Nanobody design against a DUF4406 domain-containing protein

Target sequence: MKKLFISQQMRGRTNDEILTERRQAVQDVQRMIGEEVEPLNTFFTDYDGKPLEFLGKSIMMMAQADVVYFCKGWEDARGCRVERSAAENYDVKMVVSA

Starting nanobody, numbered sequentially along the chain: QVQLVESGGGLVQAGGSLRLSCAASGYTSSIGIMGWFRQAPGKEREGVAAMDLVRGLTLYADSVKGRFTISRDKGKNTVYLQMDSLKPEDTATYYCAAVIGDGPWSQANQWGQGTQVTVSS

Predicted starting complex, target first:
Amino acid sequence: MKKLFISQQMRGRTNDEILTERRQAVQDVQRMIGEEVEPLNTFFTDYDGKPLEFLGKSIMMMAQADVVYFCKGWEDARGCRVERSAAENYDVKMVVSA
Amino acid sequence: QVQLVESGGGLVQAGGSLRLSCAASGYTSSIGIMGWFRQAPGKEREGVAAMDLVRGLTLYADSVKGRFTISRDKGKNTVYLQMDSLKPEDTATYYCAAVIGDGPWSQANQWGQGTQVTVSS
Repeated sequence: MKKLFISQQMRGRTNDEILTERRQAVQDVQRMIGEEVEPLNTFFTDYDGKPLEFLGKSIMMMAQADVVYFCKGWEDARGCRVERSAAENYDVKMVVSA
Repeated sequence: QVQLVESGGGLVQAGGSLRLSCAASGYTSSIGIMGWFRQAPGKEREGVAAMDLVRGLTLYADSVKGRFTISRDKGKNTVYLQMDSLKPEDTATYYCAAVIGDGPWSQANQWGQGTQVTVSS
């Protein structure tokens, strides 16, 4: 089973909105690559550390991924922009939203 | 009942460019994903680029990322593959393919006849 890293904007969104987006991302990626994927757990409801520490944890999780997906609106989120740069510069396989 | 017709293949020198076209006809509203596979002699067919026409997602093979671009002509049911910085290892028969319905790209069920791309050194 392939591991999927999902980059999504968190600010201003409910947990339900985030989880629904994650479920859709899993289905979209599976459809495109033709393999089942397991999303890496990057959604932490009880995380209260500094934003930069959270980002560091997310990048460590991305290092385990077989494929990354950037959700619609990623361009507006500072953390997603950093994650996108890491994925691009380290040649991680991406499913790209147009 | 979808027909796919490729065009644009040919012979090109390494470093050159080609643009492949795939025109779809028939029940084109049923097409979920369109894209390209290629097969070199003695090798297994491999996916090159795919576009989910409903959600706008794209996927490229690692070997062509950054050199090939898949695009669509809005309203004409035509998908293009712009192939830049071509290498001899890109030499293959290129097939347009489509997924009818909501199945995955790996289960493409409509195929064109193929167009030959030959890249000389």

All structures and outcomes here are computed predictions, and none has been tested experimentally.

The first variant combined R55->L in CDR2 with G103->E in CDR3. The starting template had no reliable placement on the target, so neither residue had known partners. On a quick pass, the pair was predicted to hurt binding. The variant could not be placed reliably either, leaving no contacts to explain the decline.

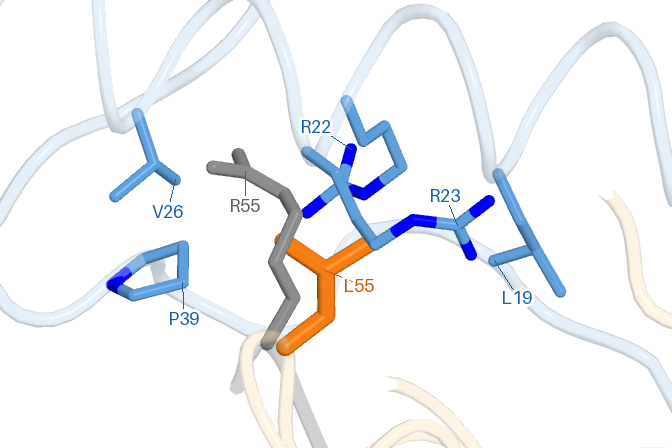
R55->L near target L19, R22, R23 and V26, with the old binder overlaid on the new pose, the old side chain gray, the new one orange and target residues blue. Here and below, any dashes link polar atoms that lie close in one sampled model; some don't hold up in repeat predictions, and the text doesn't count them.

G32->E in CDR1, L57->F in CDR2 and D102->L in CDR3 came next, again at positions without established contacts. In terms of predicted binding, they were a step backward from the template. The pose remained uncertain and offered no explanation.

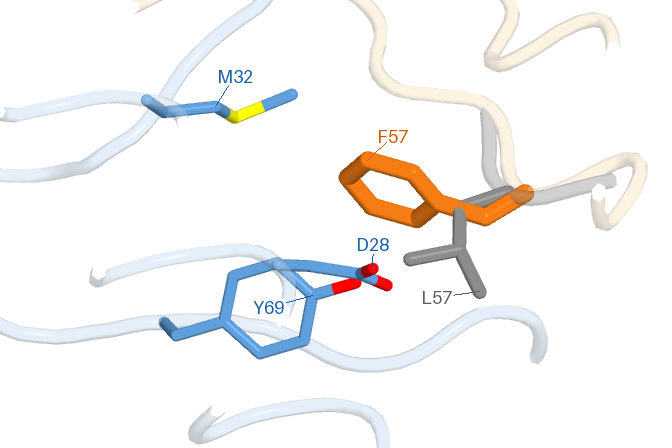
L57->F near target D28, M32 and Y69, with the old binder overlaid on the new pose.

L57->I and T58->R changed neighboring CDR2 residues whose partners were still undefined. As far as modelled binding went, the pair was highly beneficial, and it became the template. A credible pose emerged, with I57 against target D28 and M32. R58 rested on target V96, paired backbones with it and hydrogen-bonded to the backbone of S97. Beta-branched isoleucine favors an extended chain and may have helped CDR2 line up along this target strand, though the two mutations were not separated.

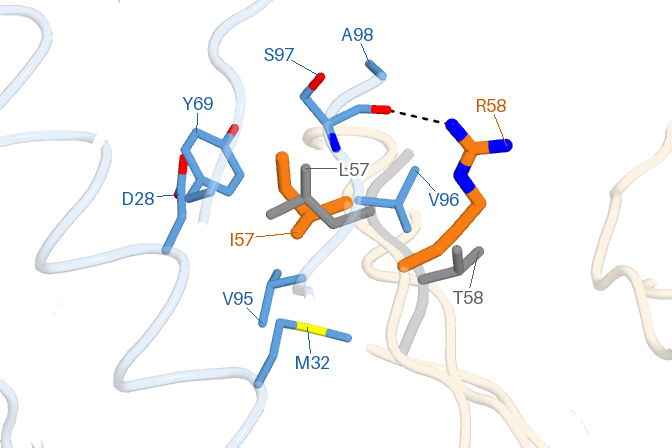
L57->I and T58->R with target D28, M32, Y69 and V95 to A98.

D52->G in CDR2 was paired with G103->T. D52 had formed a salt bridge with target R31, which G103 only grazed. For this variant, predicted affinity declined sharply. G52 barely reached target M32, while T103 made a backbone hydrogen bond to R31. Binder I33, I57 and W105 gained packing, but hydrogen bonds from binder K65 to target V92 and binder D102 to target R31 disappeared. The added packing probably could not repay these losses and the missing salt bridge.

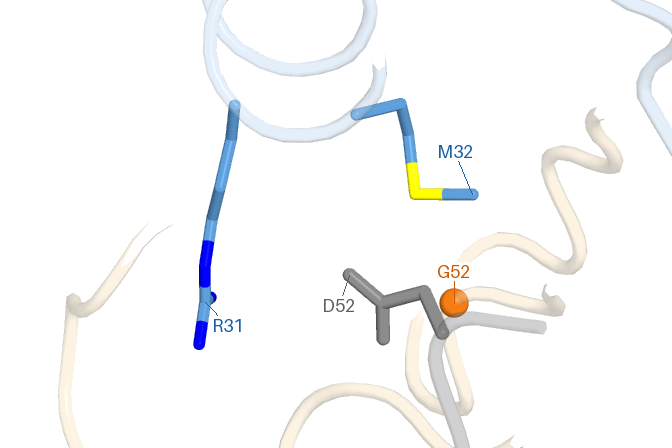
D52->G beside target R31 and M32.

I57->K and R58->Y replaced the residue lying against target D28 and M32 and the one bonded to V96 and S97. The computed affinity trailed the template's by a wide margin, and the pose became unreliable. A charged lysine may have suited the greasy M32 poorly despite the nearby acid, although the bulky tyrosine could also have been responsible.

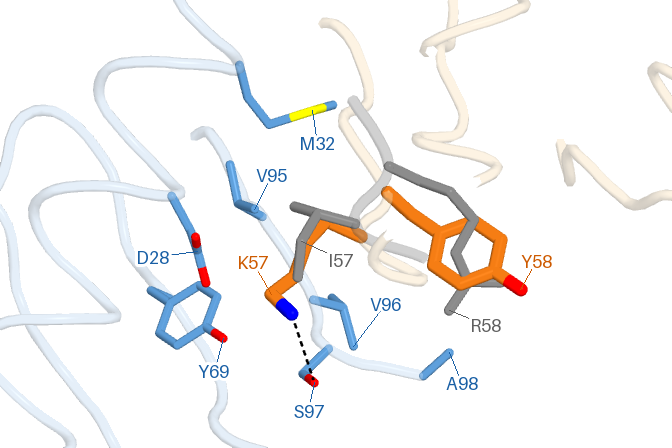
I57->K and R58->Y with target D28, M32, Y69 and V95 to A98.

Binder I33->S in CDR1 and D52->N altered two partners of target R31, the first a packing contact and the second a salt bridge. Relative to the template, they made a much poorer predicted binder, with no dependable pose. Serine offers little nonpolar surface and asparagine keeps aspartate's shape without its charge, so both plausibly loosened the hold on R31.

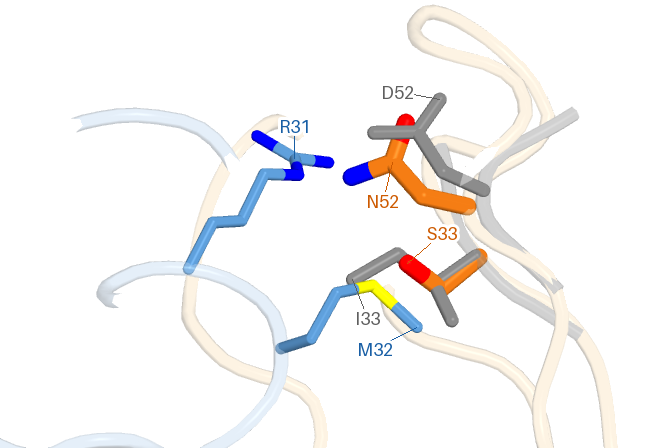
D52->N and binder I33->S near target R31 and M32, with the variant overlaid on the earlier pose.

R58->S was tried with W105->F in CDR3. R58 had engaged target V96 and S97, and W105 had shared a backbone hydrogen bond with target R31. On a quick pass, the pair was predicted to hurt binding badly, and no clear placement survived. Both new residues could in principle make the same backbone bonds, so the smaller side chains may have given those bonds less support.

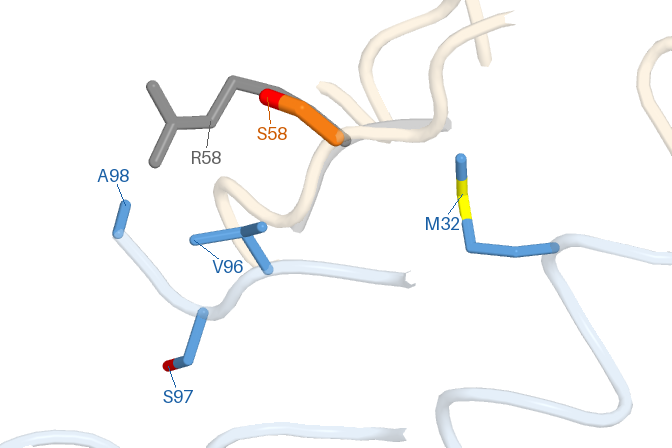
R58->S with target M32, V96, S97 and A98.

R55->D and G101->S followed. R55 had lain against target Q24 and D28, forming a salt bridge with the latter, while G101 in CDR3 had a backbone hydrogen bond to target R31. In terms of modelled binding, this was a long step backward, and the pose was no longer trustworthy. An acid facing D28 would likely turn attraction into repulsion, and serine may also have restricted the loop.

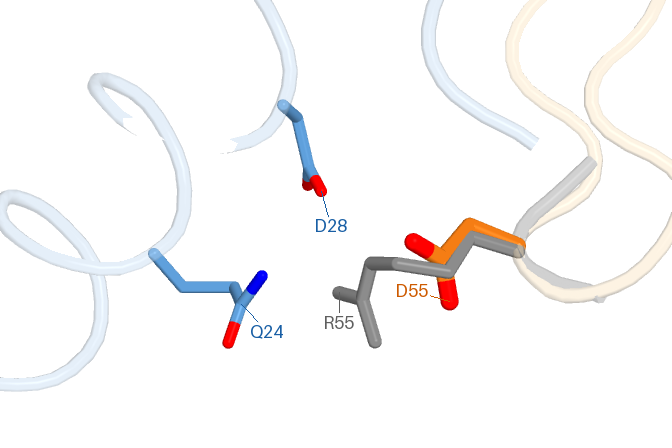
R55->D near target Q24 and D28, with the variant overlaid on the earlier pose.

D102->S and S106->T both fell in CDR3. D102 had a backbone hydrogen bond to target R31, and S106 had brushed target G34. As far as predicted binding went, the mutations were beneficial, and both were carried forward. S102 only skimmed R31 and T106 lightly met target I33 and G34, but binder W105 now lay against target M32. The benefit may have been indirect, with the loop settling so that tryptophan covered the methionine.

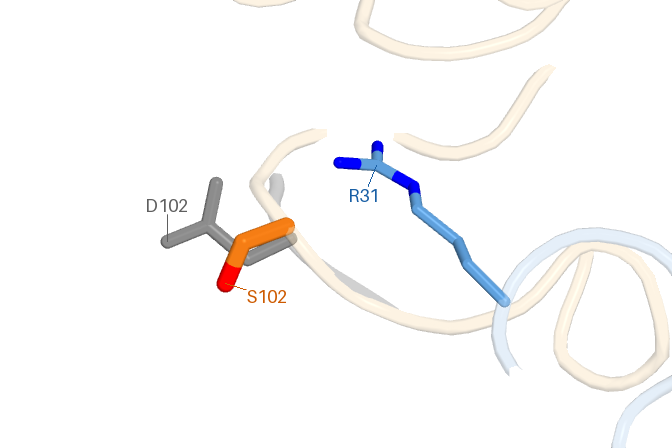
D102->S beside target R31.

L59->S in CDR2 was combined with W105->Q. L59 had contacted target M32 and I33, while W105 had covered M32 and bonded to the backbone of R31. For this variant, computed affinity fell steeply, and the binder could not be positioned with confidence. Making two hydrophobic partners of M32 polar probably stripped much of the cover from that patch.

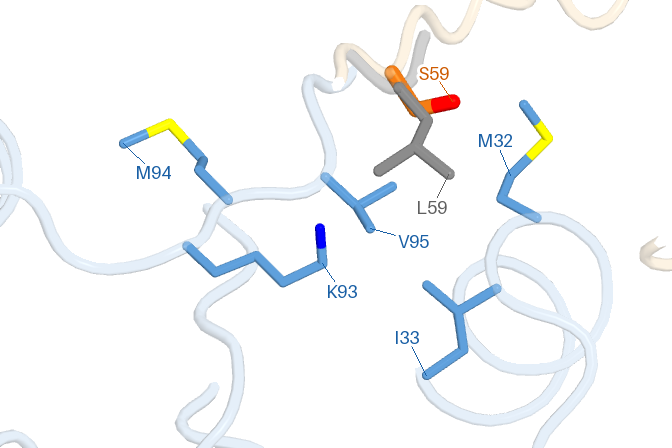
L59->S near target M32, I33, K93, M94 and V95, with the variant overlaid on the earlier pose.

Binder I33->F came with A50->P and R58->T in CDR2. I33 had rested on target R31, A50 had scarcely reached M32, and R58 had engaged V96 and S97. The predicted affinity exceeded the template's, and all three mutations were kept. F33 spanned R31 and M32, and P50 pressed against M32. T58, the starting residue restored, kept the V96 backbone bond and contacted A98, showing that the pose did not require arginine there. Binder M51 also met target A98, and G56 paired backbones with it.

Some contacts were given up: binder L59 left target I33, binder K65 and G101 lost their bonds to target V92 and R31, and binder D52 came close to the like-charged target D28. Fuller burial of M32 and longer strand pairing probably outweighed these costs.

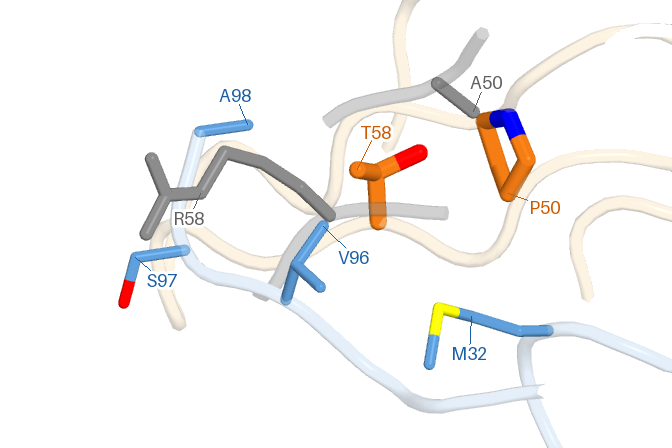
R58->T and A50->P with target M32, V96, S97 and A98.

F33->Y, P50->A and T106->Q were tested together. F33 had covered target R31 and M32, P50 had touched M32, and T106 had sat against G34. Relative to the template, they made a far poorer modelled binder, without a reliable pose. Alanine at 50 had been tolerated earlier, so suspicion fell more on a tyrosine hydroxyl in a nonpolar site or on the longer glutamine.

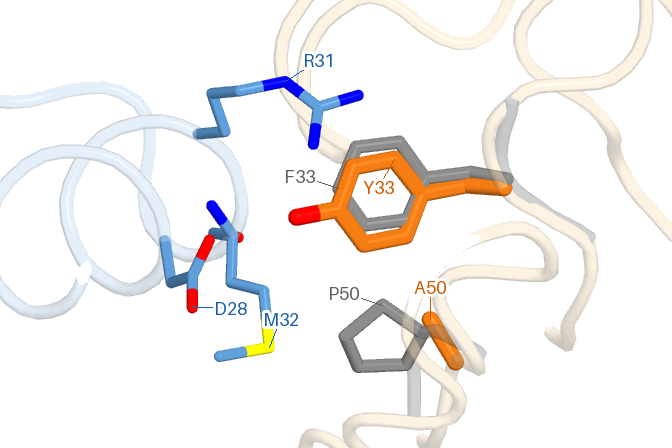
F33->Y and P50->A near target D28, R31 and M32, with the variant overlaid on the earlier pose.

F33->W and P50->W changed two residues bordering target M32, while G56->V changed the CDR2 glycine bonded to the backbone of target A98. On a quick pass, the set was predicted to hurt binding severely, and the placement became uncertain. Two tryptophans may have overfilled the space around M32, and valine may have resisted a turn that glycine adopts easily.

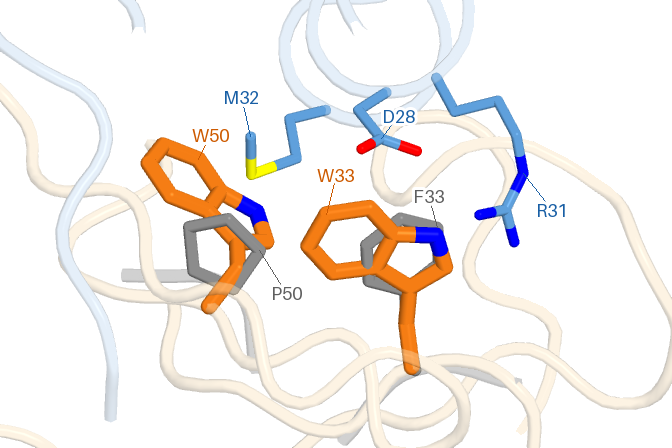
F33->W and P50->W near target D28, R31 and M32, with the variant overlaid on the earlier pose.

D52->L, R55->E and S102->K each altered a charge. D52 had bridged to target R31 while sitting near D28, R55 had bridged to D28 and touched Q24, and S102 had a backbone hydrogen bond to R31. In terms of predicted binding, this was a large step backward. K102 kept the backbone bond and L52 lay against D28 and M32, but E55 put an acid beside D28, and binder P50 lost contact with M32. Losing both salt bridges and adding that repulsion was the likely cause.

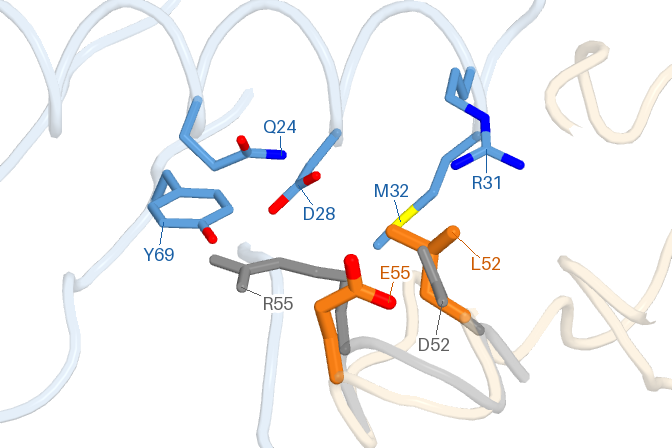
R55->E and D52->L with target Q24, D28, R31, M32 and Y69.

P50->L was paired with L59->R. P50 had rested on target M32, and L59 had nestled among target M32, V67, K93, M94 and V95. As far as computed binding went, the pair was strongly detrimental, leaving no credible pose. Arginine would bring a positive charge into a largely hydrophobic site beside K93, and leucine at 50 may have added crowding.

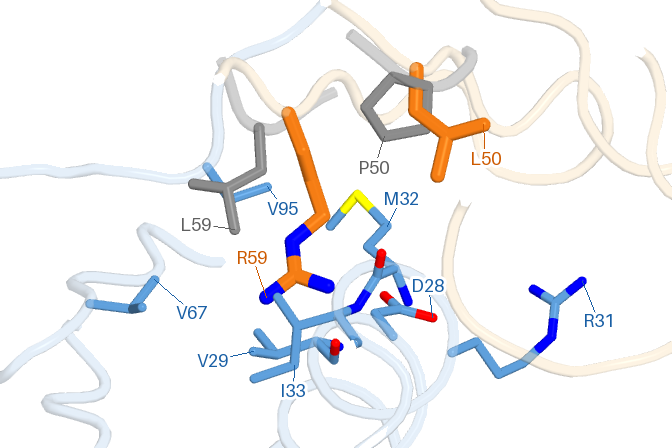
L59->R and P50->L near target R31, M32, I33, V67 and V95, with the variant overlaid on the earlier pose.

D52->E, S102->T and T106->Y changed the salt-bridge partner of target R31, a residue bonded to R31 through the backbone, and the contact with target G34. For this variant, predicted affinity declined. T102 retained its bond and Y106 lay on target I33, but E52 lost the bridge and only grazed M32. Binder I57 reached target Y69 and binder Y60 bonded to target K93, while L59 slipped off M32. The missing bridge suggested that length mattered at 52 as well as charge.

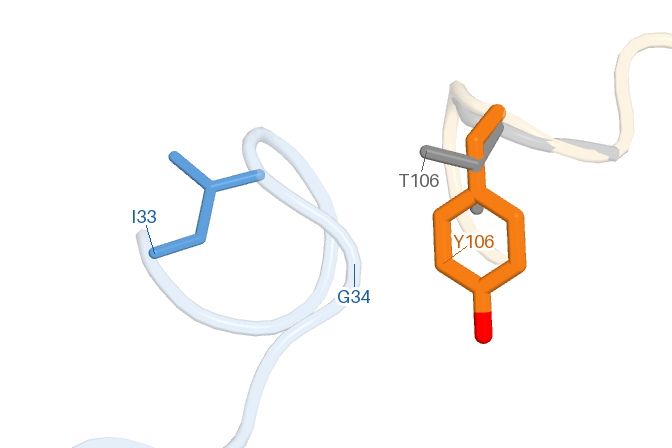
T106->Y with target I33 and G34.

The best design overall carried I33->F, A50->P, L57->I, D102->S and S106->T. It had a confidently modelled interface and was predicted to bind far better than the start.

Final nanobody: QVQLVESGGGLVQAGGSLRLSCAASGYTSSIGFMGWFRQAPGKEREGVAPMDLVRGITLYADSVKGRFTISRDKGKNTVYLQMDSLKPEDTATYYCAAVIGSGPWTQANQWGQGTQVTVSS

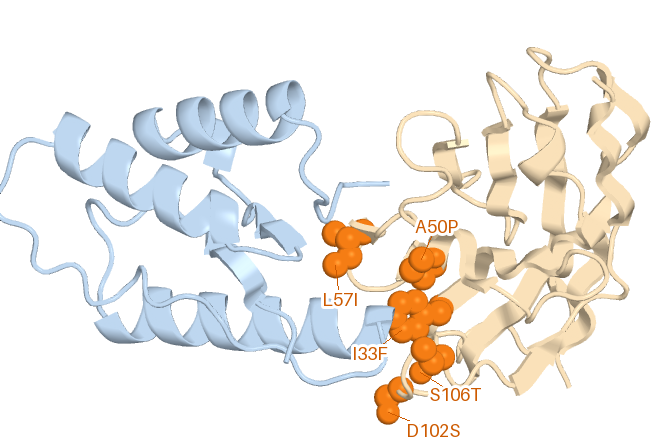
The final complex, with the target pale blue, the binder pale orange and side chains that differ from the start as orange spheres.

The predictions favored a binder that surrounded target M32 with well-fitted nonpolar side chains: F33, P50, I57, L59 and W105, with L59 also reaching target V67 and V95. They favored a short acid at binder 52 for target R31 and arginine at 55 for target D28. Backbone bonds tied binder G56 and T58 to target A98 and V96, and binder S102 and W105 to target R31, with modest T106 fitting against target G34. Framework Y60, D62 and K65 met target V96, K93 and D91, respectively, but were never varied.

The predictions disfavored polar or oversized replacements around target M32, acids at binder 55 and every substitute tried for D52. Since mutations always came in groups, these preferences are inferences from combinations, and no single residue's contribution was isolated.